# Reshaping a helical minibinder against an Ignavibacteria protein

The starting design is a three-helix minibinder of 63 residues. Its target is a T9SS type A sorting domain-containing protein from Ignavibacteria, possibly just one domain of it. All the structures and binding outcomes here are computed, not measured.

Target sequence: MNQPYSGSSYCSDHLGVLTYLKDGVLDVDAESSVYPDEFKLFQNYPNPFNPETMIEYTVPSIVSNITAFVQLKVYDSLGNEIATLVNEDKSAGNYEVRFDGTSLPSGIYFYKLIAGNYSETKKMMLIK

Starting design: SSIPEQVAALTPEQRALIREGMEEMIPEYREAIENLEFGYPAERRRYEHSIEWMEDFLAVMDA

Predicted starting complex, target first:
Amino acid sequence: MNQPYSGSSYCSDHLGVLTYLKDGVLDVDAESSVYPDEFKLFQNYPNPFNPETMIEYTVPSIVSNITAFVQLKVYDSLGNEIATLVNEDKSAGNYEVRFDGTSLPSGIYFYKLIAGNYSETKKMMLIK
Amino acid sequence: SSIPEQVAALTPEQRALIREGMEEMIPEYREAIENLEFGYPAERRRYEHSIEWMEDFLAVMDA
């Protein structure tokens, strides 16, 4: 596997996909099974981060609609919502969102993915 | 910034919060690595790099 399949850097092997997703949907060959089979929230990377990190998530193709309404929100350690990174309908695919902590103090932050009945929260550390 | 500079910039309250977070995350990351299937070397390396970084950070805080 010596070349990327799309114009982006290679994505994580976790989904069996070696291409980087940009603007939401993998560059899909009709013959490949590149659509995820579940919602998933990944641990951000880098972590700890300074001042930017990338948050990955997946939207499955088996949802009853072509799209799912997805929210990705960030909270501080007191539970205050400090950002909404995603708040829109998304088609099946692998997604990556940048979070910029430039204006925030060093500390622990939480990010939560919500889509229908799916909800998952993970924590990330900003160390400036 | 280097790790010593980052440690020096933290308040005592921030150090306590970050230490607790790292002490919780490191074993969670080790467990995640153990549960990864074959064929996920990039995700494994990201967890390993994060653990190494956090361990180095904790070592400086304890110096």

Helix 2 of the binder lays Leu17, Ile18, Met22 and Met25 against the target's Ile108 and its stretch from Lys123 to Ile127, while Tyr29 hydrogen-bonds to the target's Gln43 and Asn47. Helix 3 follows the target loop from Gln43 to Pro48, and Gln6 in helix 1 bonds to the backbone of the target's Ile127. Each design is built on the current lead, initially this one, and compared with it.

1. The M22F + M25K change seems to hurt predicted binding badly, leaving no reliable bound structure. Both helix 2 methionines originally rest on the target's Met125, and Met25 also reaches the target's Lys123. A lysine there could repel Lys123, and a rigid ring at 22 may fit poorly. Both are discarded.

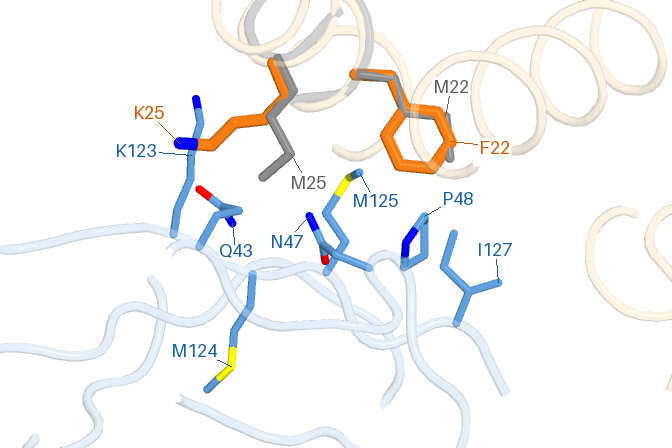
M22F + M25K laid onto the earlier pose near target Lys123 and Met125, with old side chains gray, new ones orange and target residues blue. Dashes in these pictures mark polar contacts in a single prediction; the text goes by what most predictions agree on, which may be fewer bonds.

2. Summary for Q14T + L17F + P41K + S50Q: a large predicted setback. In helix 2, Thr14 loses glutamine's hydrogen bond to the backbone of the target's Ser106, and position 17 trades the target's Ile108 for Ser77. In helix 3, Gln50 keeps serine's bond to the target's Asn47, and Lys41 makes no lasting contact. Looser anchoring of helix 2 may be responsible. The lead stands.

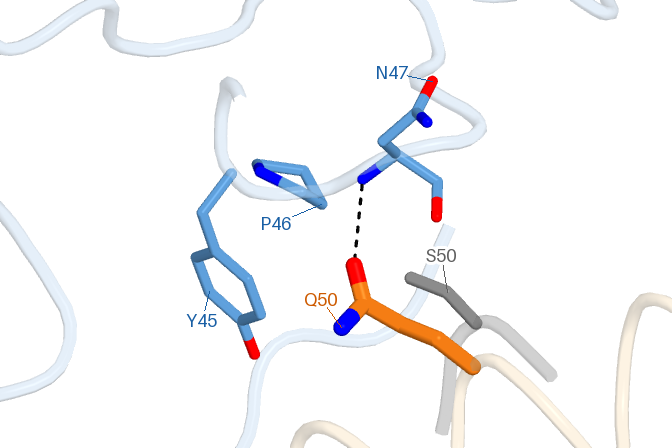
S50Q beside target Tyr45, Pro46 and Asn47.

3. Q14W + L36Y + Y40S + A42M against the target: strongly unfavorable in the model, and not kept. Trp14 leans on the target's Gly107 without replacing the Ser106 hydrogen bond, and the binder's Leu17 leaves Ile108. Loop position 40 loses its contact with the target's His14, while 36 and 42 stay unengaged.

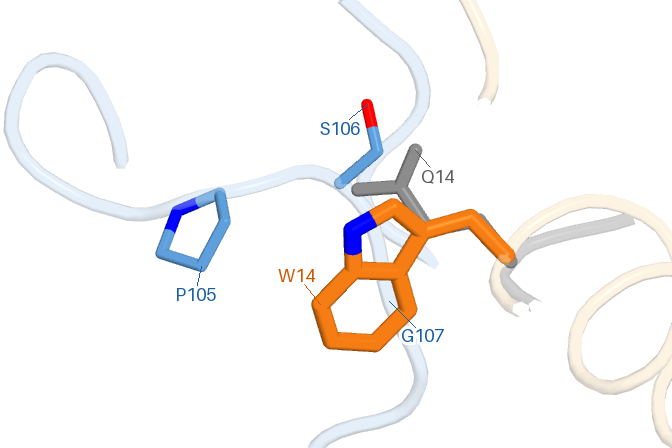
Q14W beside target Pro105, Ser106 and Gly107.

4. The interface after Q14L + M25Y is plausibly much less stable, by prediction. Leu14 touches the target's Ser106, but its side chain cannot hydrogen-bond. The binder shifts, and Tyr25 takes over the bonds that the binder's Tyr29 made to the target's Gln43 and Asn47. The new ring seems to displace an existing anchor. The starting design stays ahead.

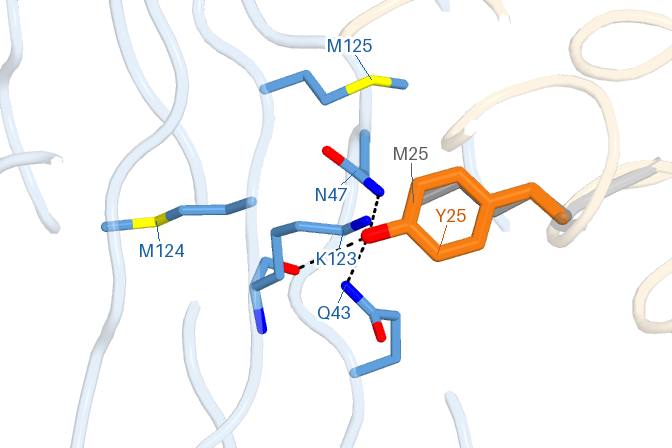
M25Y near target Gln43, Asn47 and Met125, with the old binder laid onto the new pose.

5. With I18V + L36I + Y40S + F57D, binding drops sharply, per model. Val18 still reaches the target's Ile127, but Asp57 in helix 3 only grazes it, and the binder's Gln6 lets go. Replacing phenylalanine with a charge beside this greasy residue is a likely cost. Neither loop substitution holds the target, and all four are dropped.

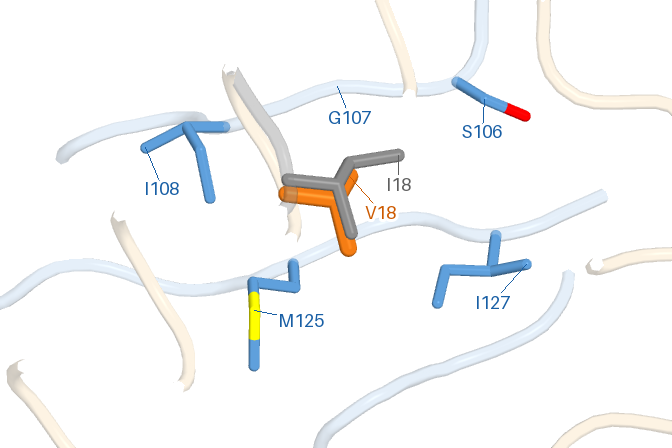
I18V near target Gly107, Met125 and Ile127.

6. The L10A + I18F + E43I + Y47F change seems to do little to predicted binding. Phe18 covers the target's Met125 as well as Ile127, but the binder shifts, Phe47 loses tyrosine's contact with the target's Gln43, and Met25 loosens its grip. Positions 10 and 43 give up only glancing contacts. Gains and losses may cancel, and the lead is unchanged.

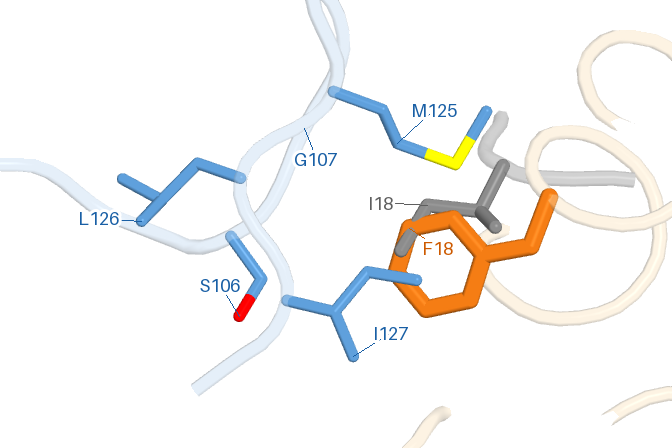
I18F near target Met125 and Ile127.

7. Summary for L17P + E28I + E43V + F57Q: a major predicted setback, with no dependable placement on the target. Proline probably disrupts helix 2 where leucine met the target's Ile108, and glutamine is a polar substitute for the ring against Ile127. The two glutamates had only brushed the target. None is retained.

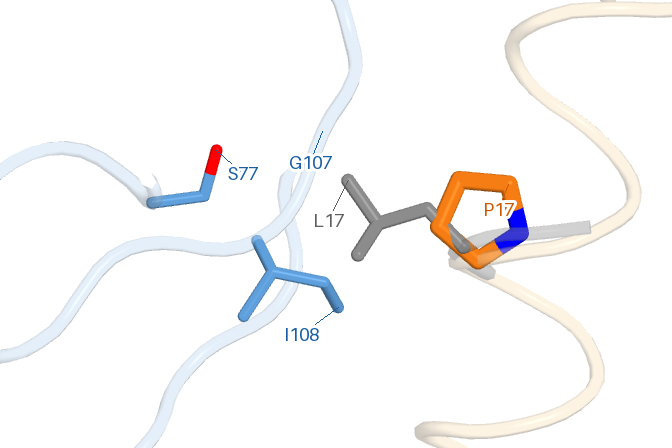
L17P near target Ser77, Gly107 and Ile108.

8. A42R + R46H against the target: favorable in the model. The salt bridge to the target's Glu56 moves one turn along helix 3, from position 46 to the previously idle 42, while His46 keeps the packing on the target's Tyr45. The binder's Glu43 now pairs with the target's Lys40 and joins the binder's Tyr40 against Phe42. This wider grip may explain the gain, and the design becomes the current lead.

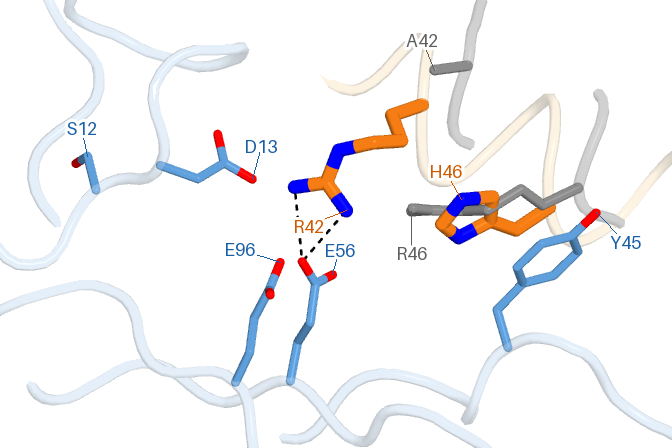
A42R + R46H near target Tyr45 and Glu56.

9. The interface after Y40A + R42I is plausibly as stable as before, by prediction. Ala40 loses the target's Phe42, and Ile42 cannot form the bridge to Glu56. The contacts do not explain this tolerance, but it suggests that neither interaction is essential. The lead keeps Tyr40 and Arg42.

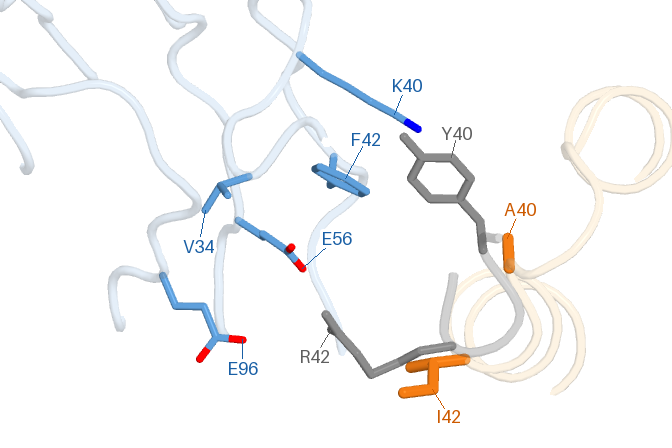
Y40A + R42I near target Phe42 and Glu56.

10. With I18S + E43R + Y47F + S50M, binding falls steeply, per model. In a shifted pose, Arg43 abandons the target's Lys40 for Asp29, Glu31 and Glu56. Ser18 scarcely reaches the target's Met125 and Ile127, Met50 loses the bond to Asn47, and Phe47 stays on Gln43. The added salt bridges apparently cannot offset these losses, so the design is set aside.

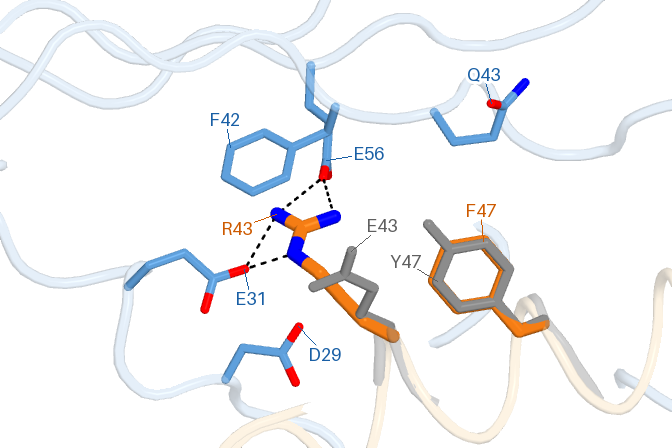
E43R + Y47F near target Asp29, Glu31, Gln43 and Glu56, with the old binder laid onto the new pose.

11. The M54I + F57L change seems to make little difference to predicted binding. In helix 3, Ile54 keeps the target's Pro48 and adds Met125, while Leu57 stays on Ile127. These positions appear to need nonpolar bulk more than one exact shape. The current lead holds.

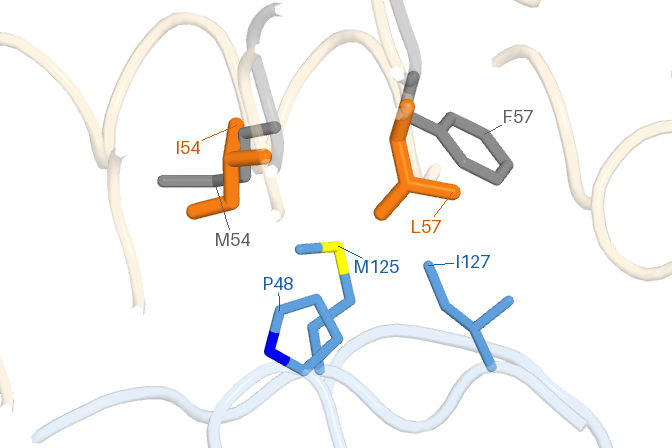
M54I + F57L against target Pro48, Met125 and Ile127.

12. Summary for H49F + S50E: a large setback in the model. Phe49 cannot make histidine's hydrogen bond to the target's Tyr45 and meets Asn2 instead. Glu50 still bonds to the target's Asn47 backbone, but the binder moves and Arg42 loses the target's Glu56. A longer side chain at 50 may crowd the loop. Neither substitution is kept.

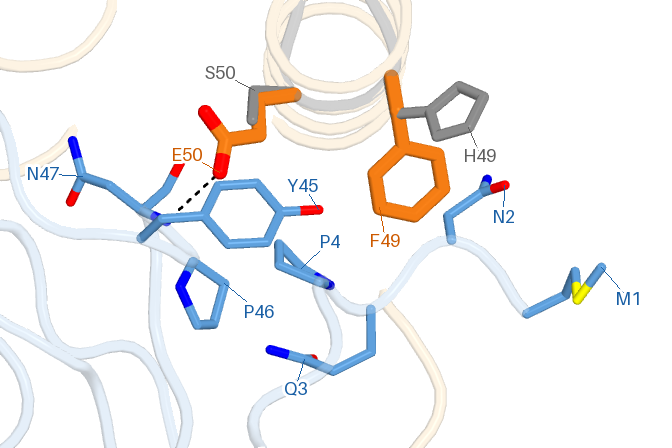
H49F + S50E near target Asn2, Tyr45 and Asn47, with the old binder laid onto the new pose.

13. Q6E + L10T + G21S + Y29N against the target: predicted to be very unfavorable, with no convincing complex. Asn29 is probably too short for tyrosine's bonds to the target's Gln43 and Asn47. The other three put charge or polarity near the target's Ser106, Met125 and Ile127. No single cause can be separated, and all are discarded.

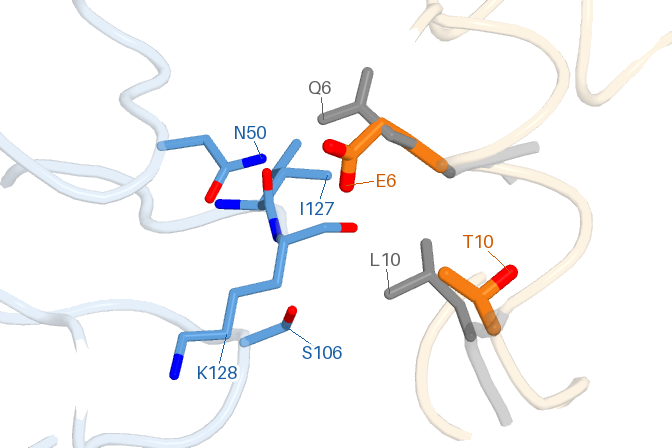
Q6E + L10T laid onto the earlier pose near target Ser106, Ile127 and Lys128.

14. The interface after Q6R + R42Q + E43N + H46F is plausibly far less stable, by prediction. Arg6 preserves the bond to the target's Ile127 backbone, and Phe46 still rests on Tyr45. However, the neutral amides at 42 and 43 lose the bridges to the target's Glu56 and Lys40, and the binder's His49 releases Tyr45. Helix 3 seems to loosen, and the lead stands.

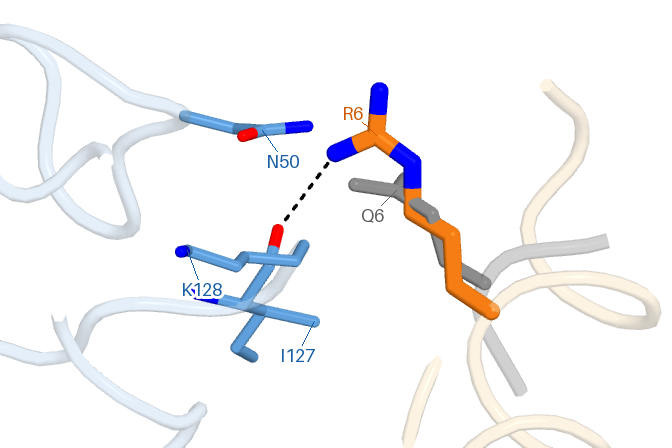
Q6R near target Asn50, Ile127 and Lys128.

15. With I18S + M25V, binding drops heavily, per model. Ser18 loses the target's Met125 and only skims Ile127, while Val25 retains Met125 but falls short of Lys123 and Met124. The binder shifts, and its Gln6 and Trp53 also leave Ile127. Smaller side chains probably leave this hydrophobic surface underfilled. Both are dropped.

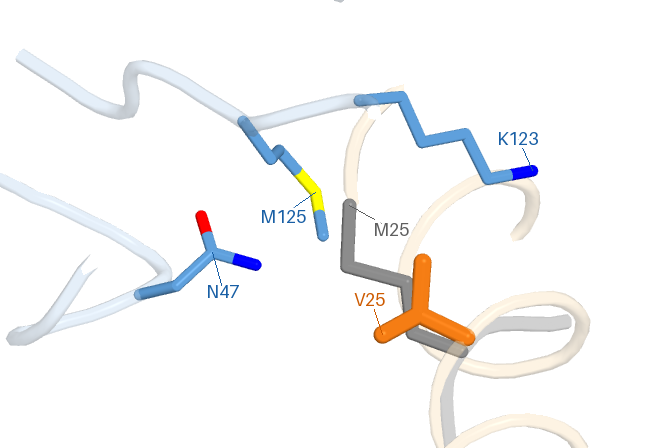
M25V near target Lys123 and Met125, with the old binder laid onto the new pose.

16. The Q6L + E37G + H46R + W53F change seems to leave predicted binding about level. Leu6 packs on the target's Ile127 and Lys128 without glutamine's hydrogen bond, and the smaller Phe53 keeps Pro48 but loses Ile127. Arg46 regains its bridge to the target's Glu56, perhaps compensating, while loop position 37 remains out of contact. The lead is unchanged.

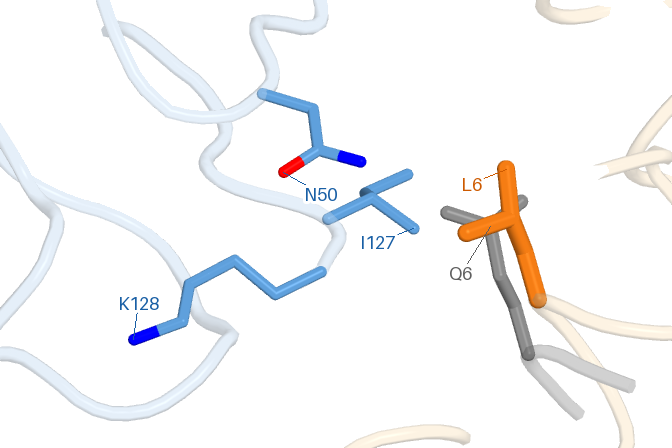
Q6L near target Asn50, Ile127 and Lys128.

17. Summary for R42A + E43T: a large predicted setback, so neither is kept. The bridges to the target's Glu56 and Lys40 both vanish, the binder moves, and its His49 loses the target's Tyr45. Since design 9 tolerates losing Arg42, the likelier cause is losing Glu43, or both charges together.

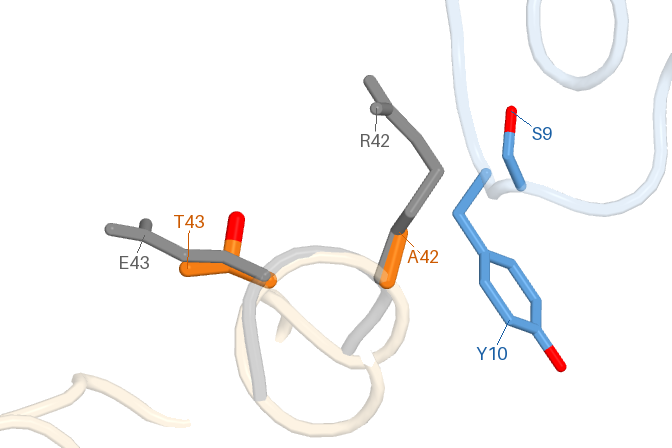
R42A + E43T near target Ser9 and Tyr10, with the old binder laid onto the new pose.

18. S1P + A16R + I18F + G21A against the target: favorable in the model, and all four are kept. Where isoleucine touched the target's Met125 and Ile127, Phe18 also spans Ser106, Gly107 and Ile108. Ala21 sits lightly against this patch and may steady helix 2, while Pro1 only brushes the target and Arg16 makes no stable contact. Fuller packing is a plausible explanation, although I18F also appears in the neutral design 6 and cannot take sole credit.

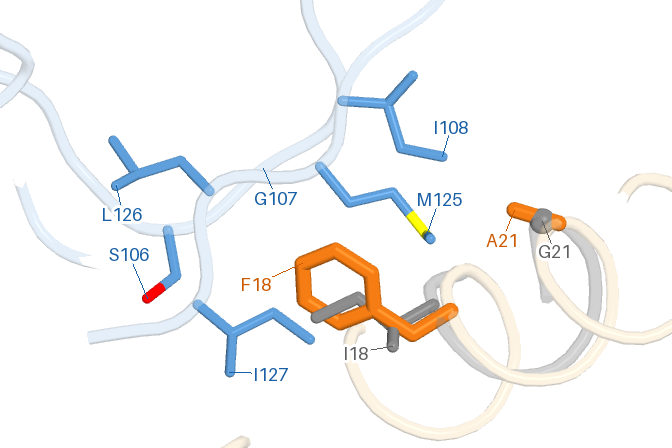
I18F + G21A against target Ser106, Gly107, Ile108, Met125 and Ile127.

Design 18 is the best overall, carrying S1P + A16R + I18F + G21A + A42R + R46H. Its predicted binding is far better than the starting design's, and its interface is modelled with confidence.

Final design: PSIPEQVAALTPEQRRLFREAMEEMIPEYREAIENLEFGYPRERRHYEHSIEWMEDFLAVMDA

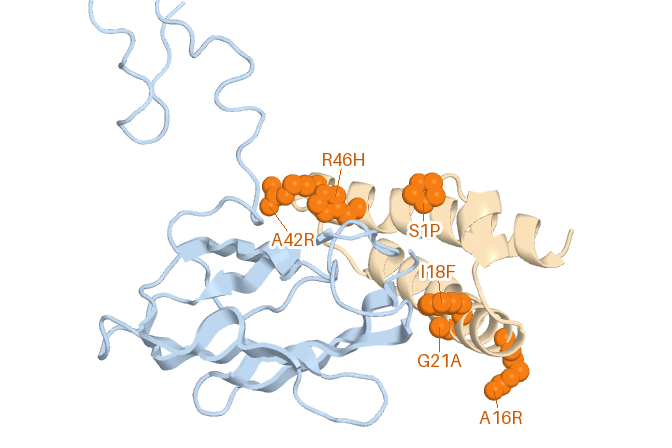
The final complex, with the target pale blue, the binder pale orange and side chains that differ from the start as orange spheres.

The predictions favor nonpolar cover over the target's Ile108, Met125, Ile127 and Pro48. That means a large hydrophobic residue at binder position 18, methionines at 22 and 25, and nonpolar side chains at 54 and 57, where isoleucine and leucine also serve.

Around that patch, they favor Tyr29 bonding to the target's Gln43 and Asn47, a small Ser50 against the Asn47 backbone, and His49 bonding to Tyr45. At the start of helix 3, the preferred arrangement is Arg42, Glu43 and His46, facing the target's Glu56, Lys40 and Tyr45, although the Arg42 bridge appears dispensable.

Designs fare poorly in the model when they shrink position 18, make 57 polar, enlarge Ser50, remove both charges at 42 and 43, or replace Gln14, Leu17 or Met25. Because every design combines substitutions, these are patterns to be wary of, and no single position's effect is isolated.